The target was a bacterial transcriptional regulator of the ArsR family, and the binder was a nanobody (VHH).

Target sequence: MSKEEKIMTLHPQGKAGVNILKRRYDFIKDFFLKIVQEHGTITFEKLGDMAVDQLTESFDGKVLWYIVTVKLDLEVRGIIERIPKTSPHQLRMKN

Starting nanobody: EVQLVESGGGLVQAGGSLRLSCVASGISVSKYEMAWYRQPPGNERDWVATIIEDTTEYADSVKGRFTVSRDNAKNTLYLQMNSLEPEDTATYYCWDDLDEIWGQGTLVTVSS

Here is the predicted structure of the unmutated complex.
């Protein structure tokens, strides 16, 4: 008997997060952080477009939904940060 | 500059319906988390509904009565509210994850 591990994501606005499969969370997080690290700064819109382009054929979930969900979680956890007062919204690694 | 402007609030009898609009400028509403919150008089802001792409979620208190949607051509987020109850009385706000901004709100008053 096997059970897949889940993780509860965090959300910033007083809303509960979502309980998702950890393997999907880790896959999206790894992709997300690789792209942010490679670019230094990147708009969230461009990162989302890259994820859809690169992951739609191989990822077993709705790519953009997971990208949005994990992005919010990573911001609340202090792993990434948005650059203040940018439009389009830009992201970078937080220490 | 990104801006969110809510409209469509007003006075309505219990059991009635309203549709709220949130018009965005300076960004596209199509890909990111957008949400409706409400603040009843004298109370804290409560989450109402969320949309990410085509996936929607609702607070238990509004499930089956409220529907959130987007119209990308009009760059507008909607909240269809049916079977309104007096406890739905609040100022309704839209929220945009992309810029973490709020609109100025639209007041909905539901009378018995």
């Amino acid at each position: 008997m096997s059970k897949e591990e889940k993780i509860m994501t965090l959300h910033p606005q007083g809303k509960a997060g979502v309980n998702i499969l950890k393997r999907r969370y880790d896959f999206i997080k790894d992709f997300f952080l690789k792209i942010v690290q490679e670019h230094g700064t990147i708009t969230f819109e461009k990162l989302g477009d890259m994820a859809v382009d690169q992951l739609t054929e191989s990822f077993d979930g709705k790519v953009l939904w997971y990208i949005v969900t994990v992005k919010l979680d990573l911001e609340v956890r202090g792993i990434i940060e948005r650059i203040p007062k940018t439009s389009p919204h830009q992201l970078r690694m937080k220490n | 500059e990104v801006q969110l402007v809510e409209s469509g609030g007003g006075l309505v009898q219990a059991g009635g319906s309203l549709r709220l609009s949130c018009v965005a400028s300076g960004i596209s509403v199509s890909k990111y988390e957008m949400a409706w919150y409400r603040q009843p008089p004298g109370n804290e802001r409560d989450w109402v509904a969320t949309i990410i792409e085509d996936t929607t979620e609702y607070a238990d208190s509004v499930k089956g009565r409220f529907t959130v949607s987007r119209d990308n051509a009009k760059n507008t987020l909607y909240l269809q509210m049916n079977s309104l109850e007096p406890e739905d009385t609040a100022t309704y706000y839209c929220w945009d994850d992309l810029d973490e901004i709020w609109g100025q709100g639209t007041l909905v008053t539901v009378s018995s």

Numbering ran sequentially along each chain, without an antibody scheme. The target's site combined hydrophobic helical residues (Phe44, Leu64, Trp65, Val68, Leu72) with charged ones (Glu45, Asp49, Lys71, Glu75). A strand supplied Arg82, and loops added His11, Gln13, Lys15, Lys62 and His89, among others. Nothing was measured: all structures and effects came from computational prediction. Each mutant was built on the best design so far, the incumbent, and compared with it.

D97G, in CDR3, was predicted to be harmless. The binder's Asp97 had formed a salt bridge with target Lys71 and touched Leu72, but lay near the like-charged Glu75. Glycine only grazed Lys71, so the loss of an attraction and a repulsion may have balanced out. The starting design remained the incumbent.

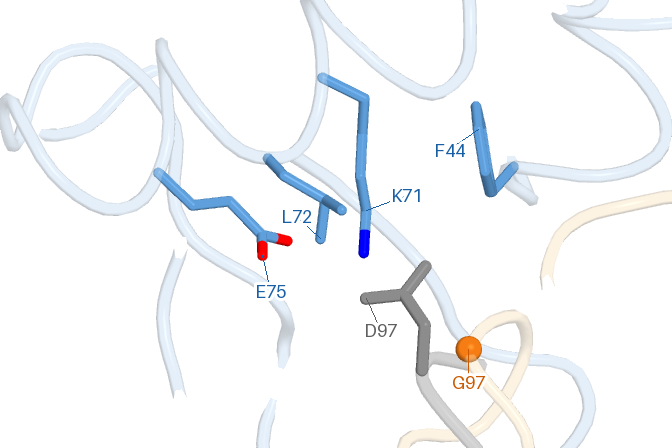
D97G beside target Lys71, Leu72 and Glu75, with the old side chain gray, the new one orange and target residues blue. The close-ups each come from a single predicted structure, whose polar contacts are dashed; the description keeps to bonds found in a majority of the models.

E53Y, in CDR2, had a strongly negative predicted effect. Glutamate had rested against target Leu64, whereas the mutant could not be placed reliably. An aromatic ring may have been too bulky there.

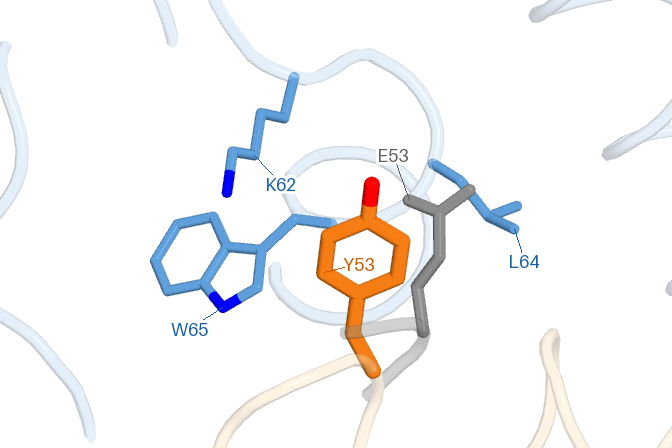
E53Y with target Lys62, Leu64 and Trp65.

T55E, also in CDR2, left predicted binding about the same and was not kept. Threonine's hydrogen bond to target Lys62 became a salt bridge, and contact with target Trp65 persisted. Charge pairs must repay the cost of shedding water, which may explain the lack of gain.

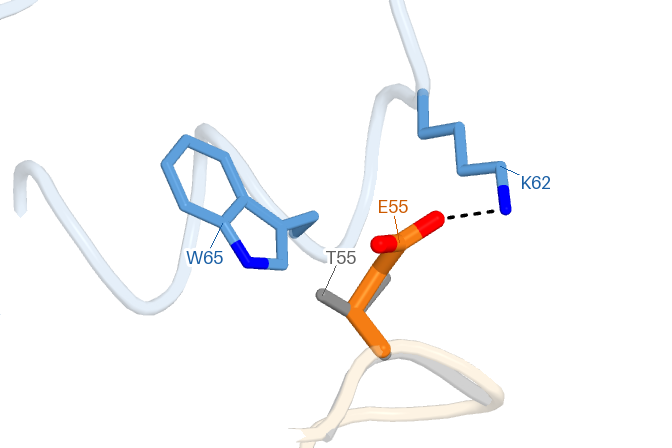
T55E beside target Lys62 and Trp65.

The mutant combining K31L in CDR1 with D99E in CDR3 was predicted to bind much more weakly. Binder Lys31 had paired with target Asp49, and binder Asp99 with target Arg82. Leucine could not form a salt bridge, but with two mutations and no dependable model of the complex, neither could be blamed alone.

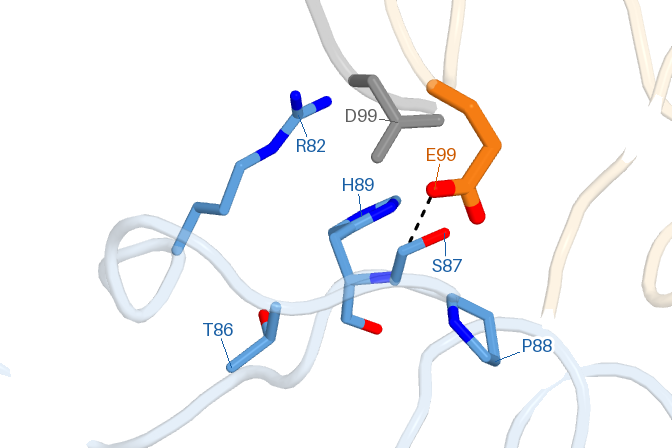
D99E, one of the pair, near target Arg82, Pro88 and His89.

E57M, in CDR2, was predicted to be harmful. Glutamate had formed a salt bridge with target Lys15, and the mutant's placement was uncertain. Neutral methionine presumably offered that lysine no comparable partner.

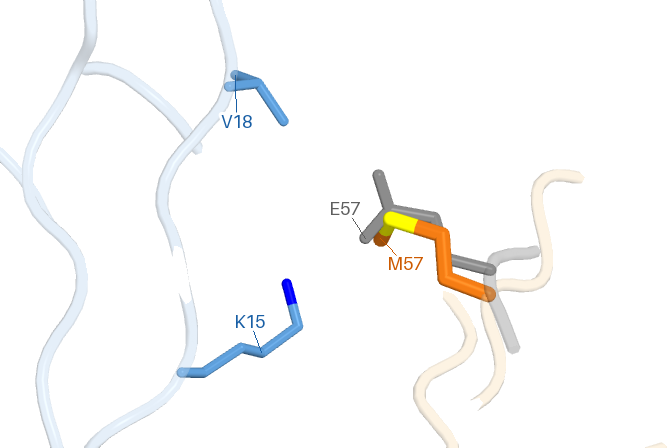
E57M with target Lys15 and Val18.

For I27L, in CDR1, the predicted effect was neutral, and the incumbent stayed. Neither side chain touched the target consistently. Elsewhere, binder Tyr32 gained contact with target Leu64, while binder Glu33 lost its packing against target His11.

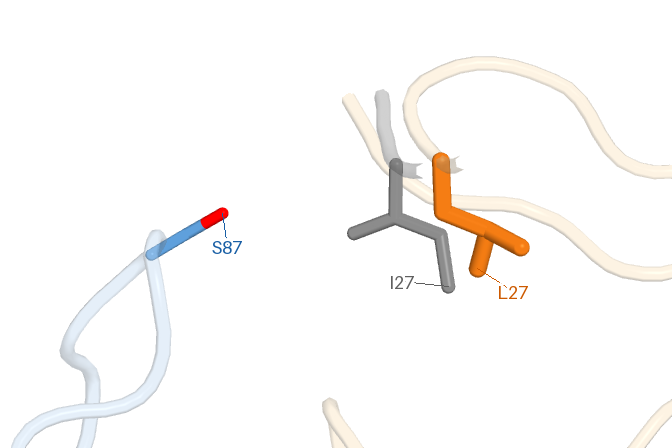
I27L with target Ser87.

Together, D97S and E100A in CDR3 were predicted to be helpful, and this mutant became the incumbent. Both acidic side chains had been near target Glu75. Serine gave up the salt bridge to target Lys71 but still touched Leu72, alanine kept only a glancing contact with target Arg82, and binder Trp95 reached target Pro12. Less crowding of negative charge was a plausible cause, though the credit belonged to the pair.

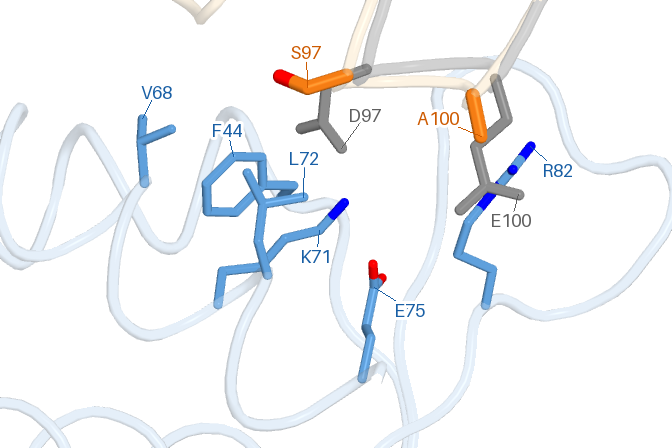
D97S and E100A among target Lys71, Leu72, Glu75 and Arg82.

Combining E53D with D99M was predicted to be very harmful. In the incumbent, binder Glu53 lay against target Leu64, and binder Asp99 now hydrogen-bonded to target His89. One mutation shortened a side chain and the other removed a carboxylate, but no reliable complex emerged to show which mattered.

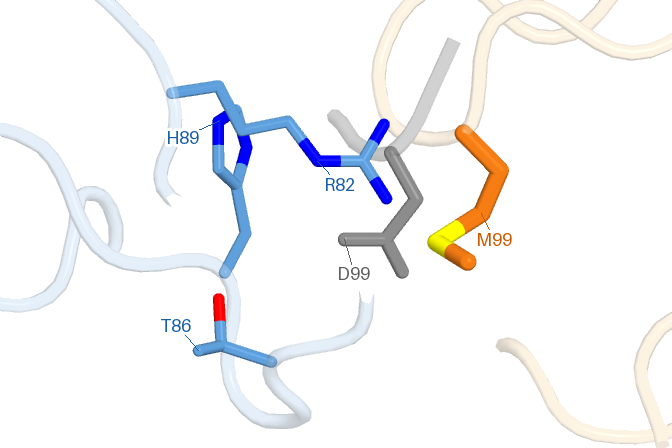
D99M, one of the pair, with target Arg82, Thr86 and His89.

D99E alone made little predicted difference and was set aside. In place of aspartate's hydrogen bond to target His89, glutamate bonded to that residue's backbone and used its own backbone to bond to target Arg82. This tolerance cast suspicion on K31L in the earlier pair, although the incumbent had since changed.

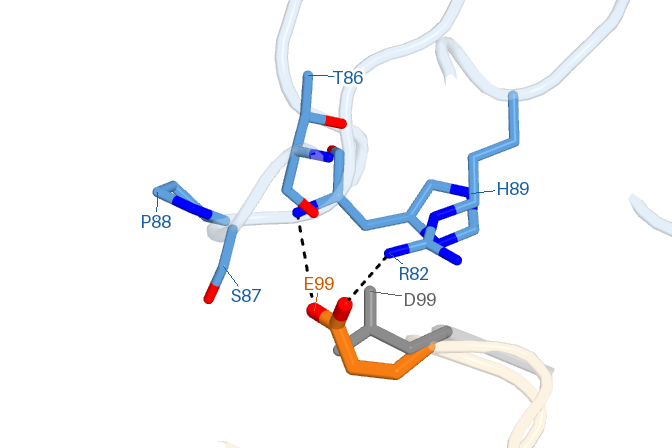
D99E beside target Arg82, Pro88 and His89.

With K31D, the nanobody was predicted to bind far more weakly. Lysine had both paired with target Asp49 and leaned on Leu64. The mutant had no trustworthy placement, probably because a short acidic side chain would repel Asp49 and offer Leu64 little.

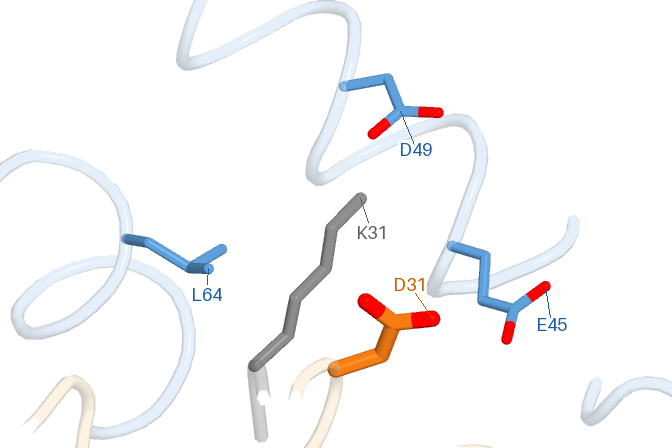
K31D laid onto the incumbent's pose, with target Glu45, Asp49 and Leu64.

E33S in CDR1 plus I52V in CDR2 had a large negative predicted effect. Binder Glu33 had hydrogen-bonded to target His11, while binder Ile52 had covered target Trp65 and Val68. Both replacements were smaller and may have fallen short of these partners, but the complex was too uncertain to tell.

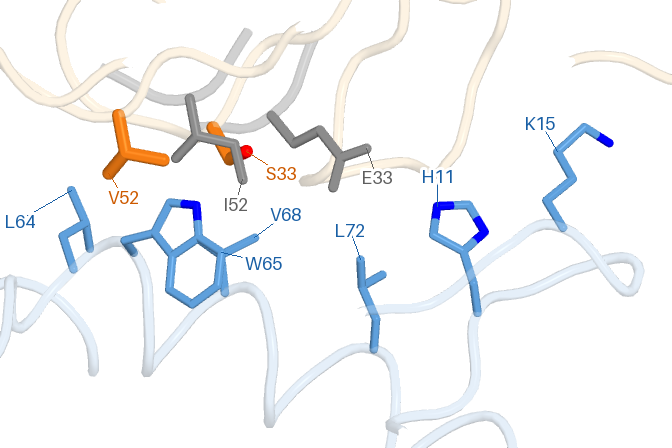
E33S and I52V with target His11, Trp65 and Val68.

The I52L mutant was predicted to bind more tightly and became the incumbent. Leucine touched the same target residues as isoleucine, Trp65 and Val68, but its different branching may have reseated the loops. Binder Thr50 now met target Lys15, and binder Leu98 gained contact with target Val68 and a backbone hydrogen bond to Lys71. In exchange, binder Tyr32 left target Phe44, and binder Thr55 left target Lys62 and Trp65.

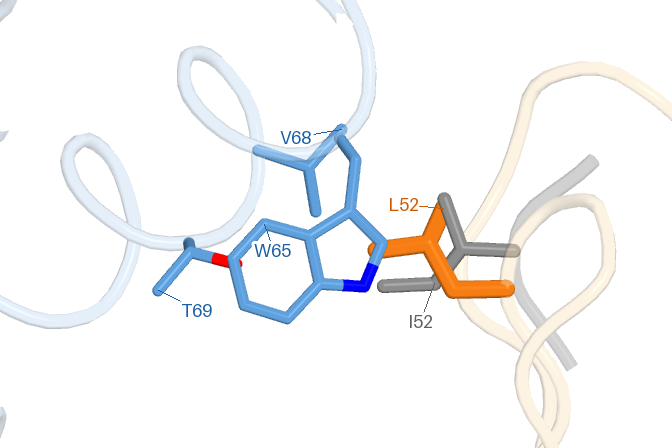
I52L against target Trp65, Val68 and Thr69.

E53M was predicted to be harmless but was not carried forward. Glutamate had by now added a hydrogen bond to the backbone of target Trp65 to its contact with Leu64. Methionine lay against both residues, apparently an even trade of a polar bond for hydrophobic contact.

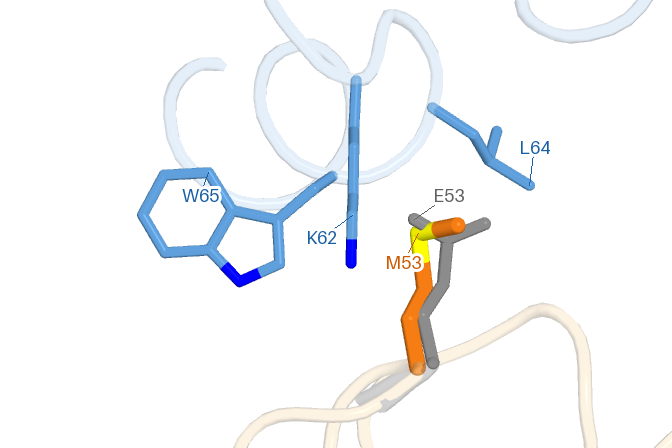
E53M with target Lys62, Leu64 and Trp65.

The reversion A100E had no appreciable predicted effect, so alanine stayed. Where alanine had only brushed target Arg82, glutamate rested against it and paired with target Lys71, but also approached Glu75. Attraction and repulsion may have cancelled.

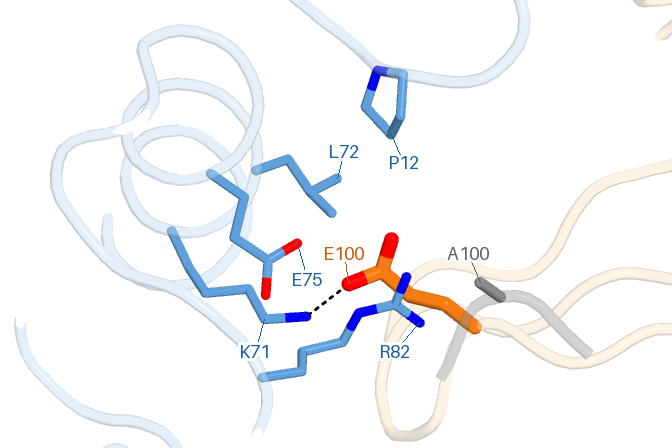
A100E among target Lys71, Glu75 and Arg82.

T56I, in CDR2, was predicted to be neutral and was not adopted. Neither residue made lasting contact with the target, so the added hydrophobic surface probably had nothing to cover.

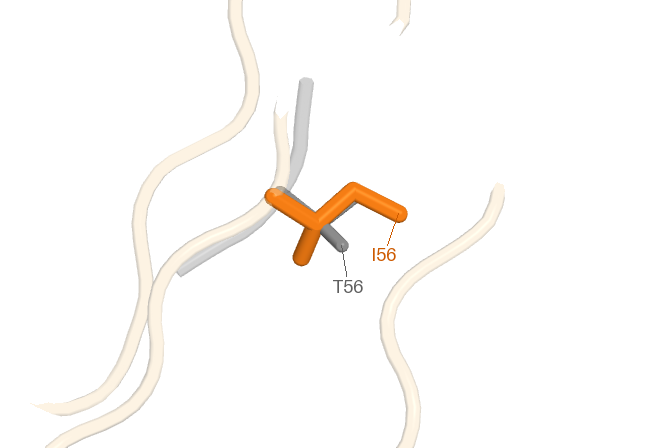
T56I, with no target residue near enough to draw.

For E53Q with D99E, the predicted effect was positive, and both entered the incumbent. Binder Gln53 lay against target Trp65, giving up the backbone hydrogen bond and the Leu64 contact. Binder Glu99 touched target Pro88 as well as His89 and bonded to the His89 backbone, while the bond to Arg82 was lost. Binder Tyr32 regained target Phe44 and binder Trp95 met target His11 and Leu72, as binder Leu98 withdrew from target Val68 and Lys71. D99E had been neutral in an earlier background, but E53Q was never tested alone, so the gain could not be apportioned.

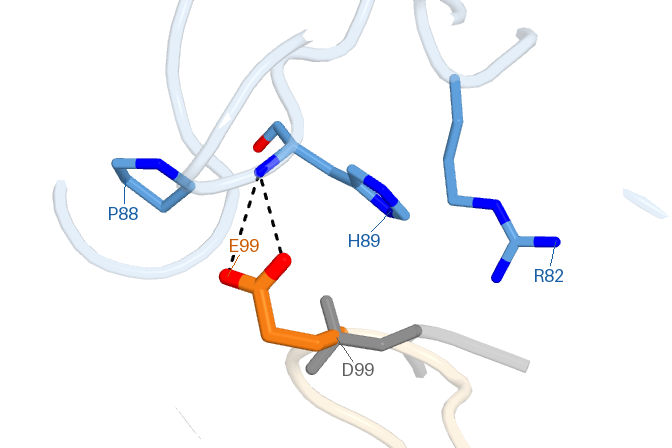
D99E, one of the pair, with target Arg82, Pro88 and His89.

K31L with E33Y, both in CDR1, was predicted to be severely harmful. The nanobody shifted to a different pose, losing the links from its Lys31 to target Asp49 and from its Glu33 to target His11. Leucine merely skimmed target Glu45, Ser87 and Pro88, while tyrosine touched target Gly48 and Leu64 and hydrogen-bonded to Asp49. These new contacts apparently could not replace the original polar pairs.

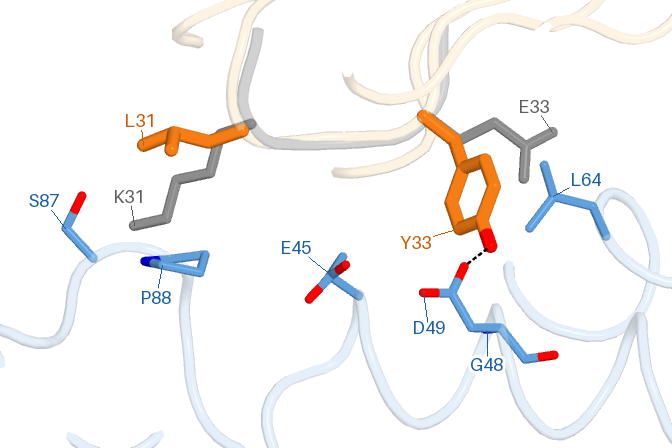
K31L and E33Y near target Glu45, Asp49 and Leu64, with the old binder laid onto the new pose.

A100E, tried on the current incumbent, was predicted to be helpful and was kept. Slight contact with target Arg82 gave way to a salt bridge with Lys71, still near Glu75. The same pairing had brought no gain before, so these contacts alone did not explain the difference; the intervening mutations, including the neighbouring D99E, may have changed how the loop sat.

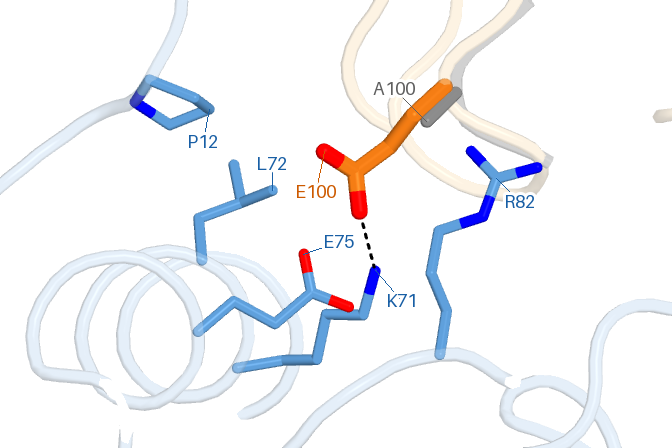
A100E beside target Lys71, Glu75 and Arg82.

The E100T mutant was predicted to bind more weakly, and glutamate stayed. Threonine hydrogen-bonded to target Arg82 but lost the Lys71 salt bridge. In this background, that bridge seemed to be worth more than the new bond and the relief from target Glu75.

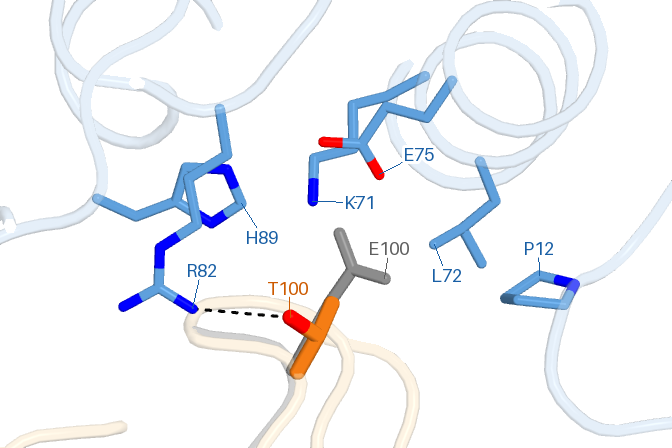
E100T with target Lys71, Glu75 and Arg82.

The best design overall carried I52L, E53Q, D97S and D99E, with binder Glu100 restored. It was predicted to bind far more tightly than the starting nanobody, through a confidently modelled interface.

Final nanobody: EVQLVESGGGLVQAGGSLRLSCVASGISVSKYEMAWYRQPPGNERDWVATILQDTTEYADSVKGRFTVSRDNAKNTLYLQMNSLEPEDTATYYCWDSLEEIWGQGTLVTVSS

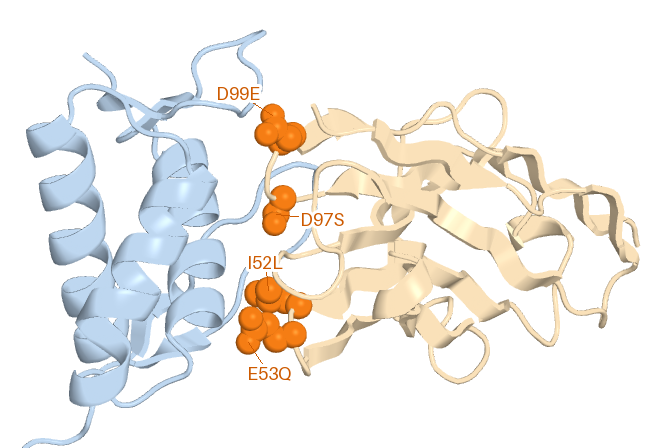
The final complex, with the target pale blue, the binder pale orange and side chains that differ from the start as orange spheres.

The predictions favored a hydrophobic centre surrounded by matched polar groups. At the centre, binder Leu52 covered target Trp65 and Val68, binder Tyr32 and Leu98 met target Phe44, and binder Trp95 spanned the target's His11 loop and Leu72. Around these, the preferred binder offered lysine at 31 to target Asp49, and glutamates at 33, 57 and 100 to target His11, Lys15 and Lys71, respectively. Its position 53 accepted flexible Glu, Met or Gln, and its CDR3 did best with a small neutral residue at 97 and glutamate at 99, by target His89. The predictions argued against reversing the charge at binder position 31, removing it at 57 or, in the final setting, at 100, placing tyrosine at 53, or shrinking 33 and 52 together.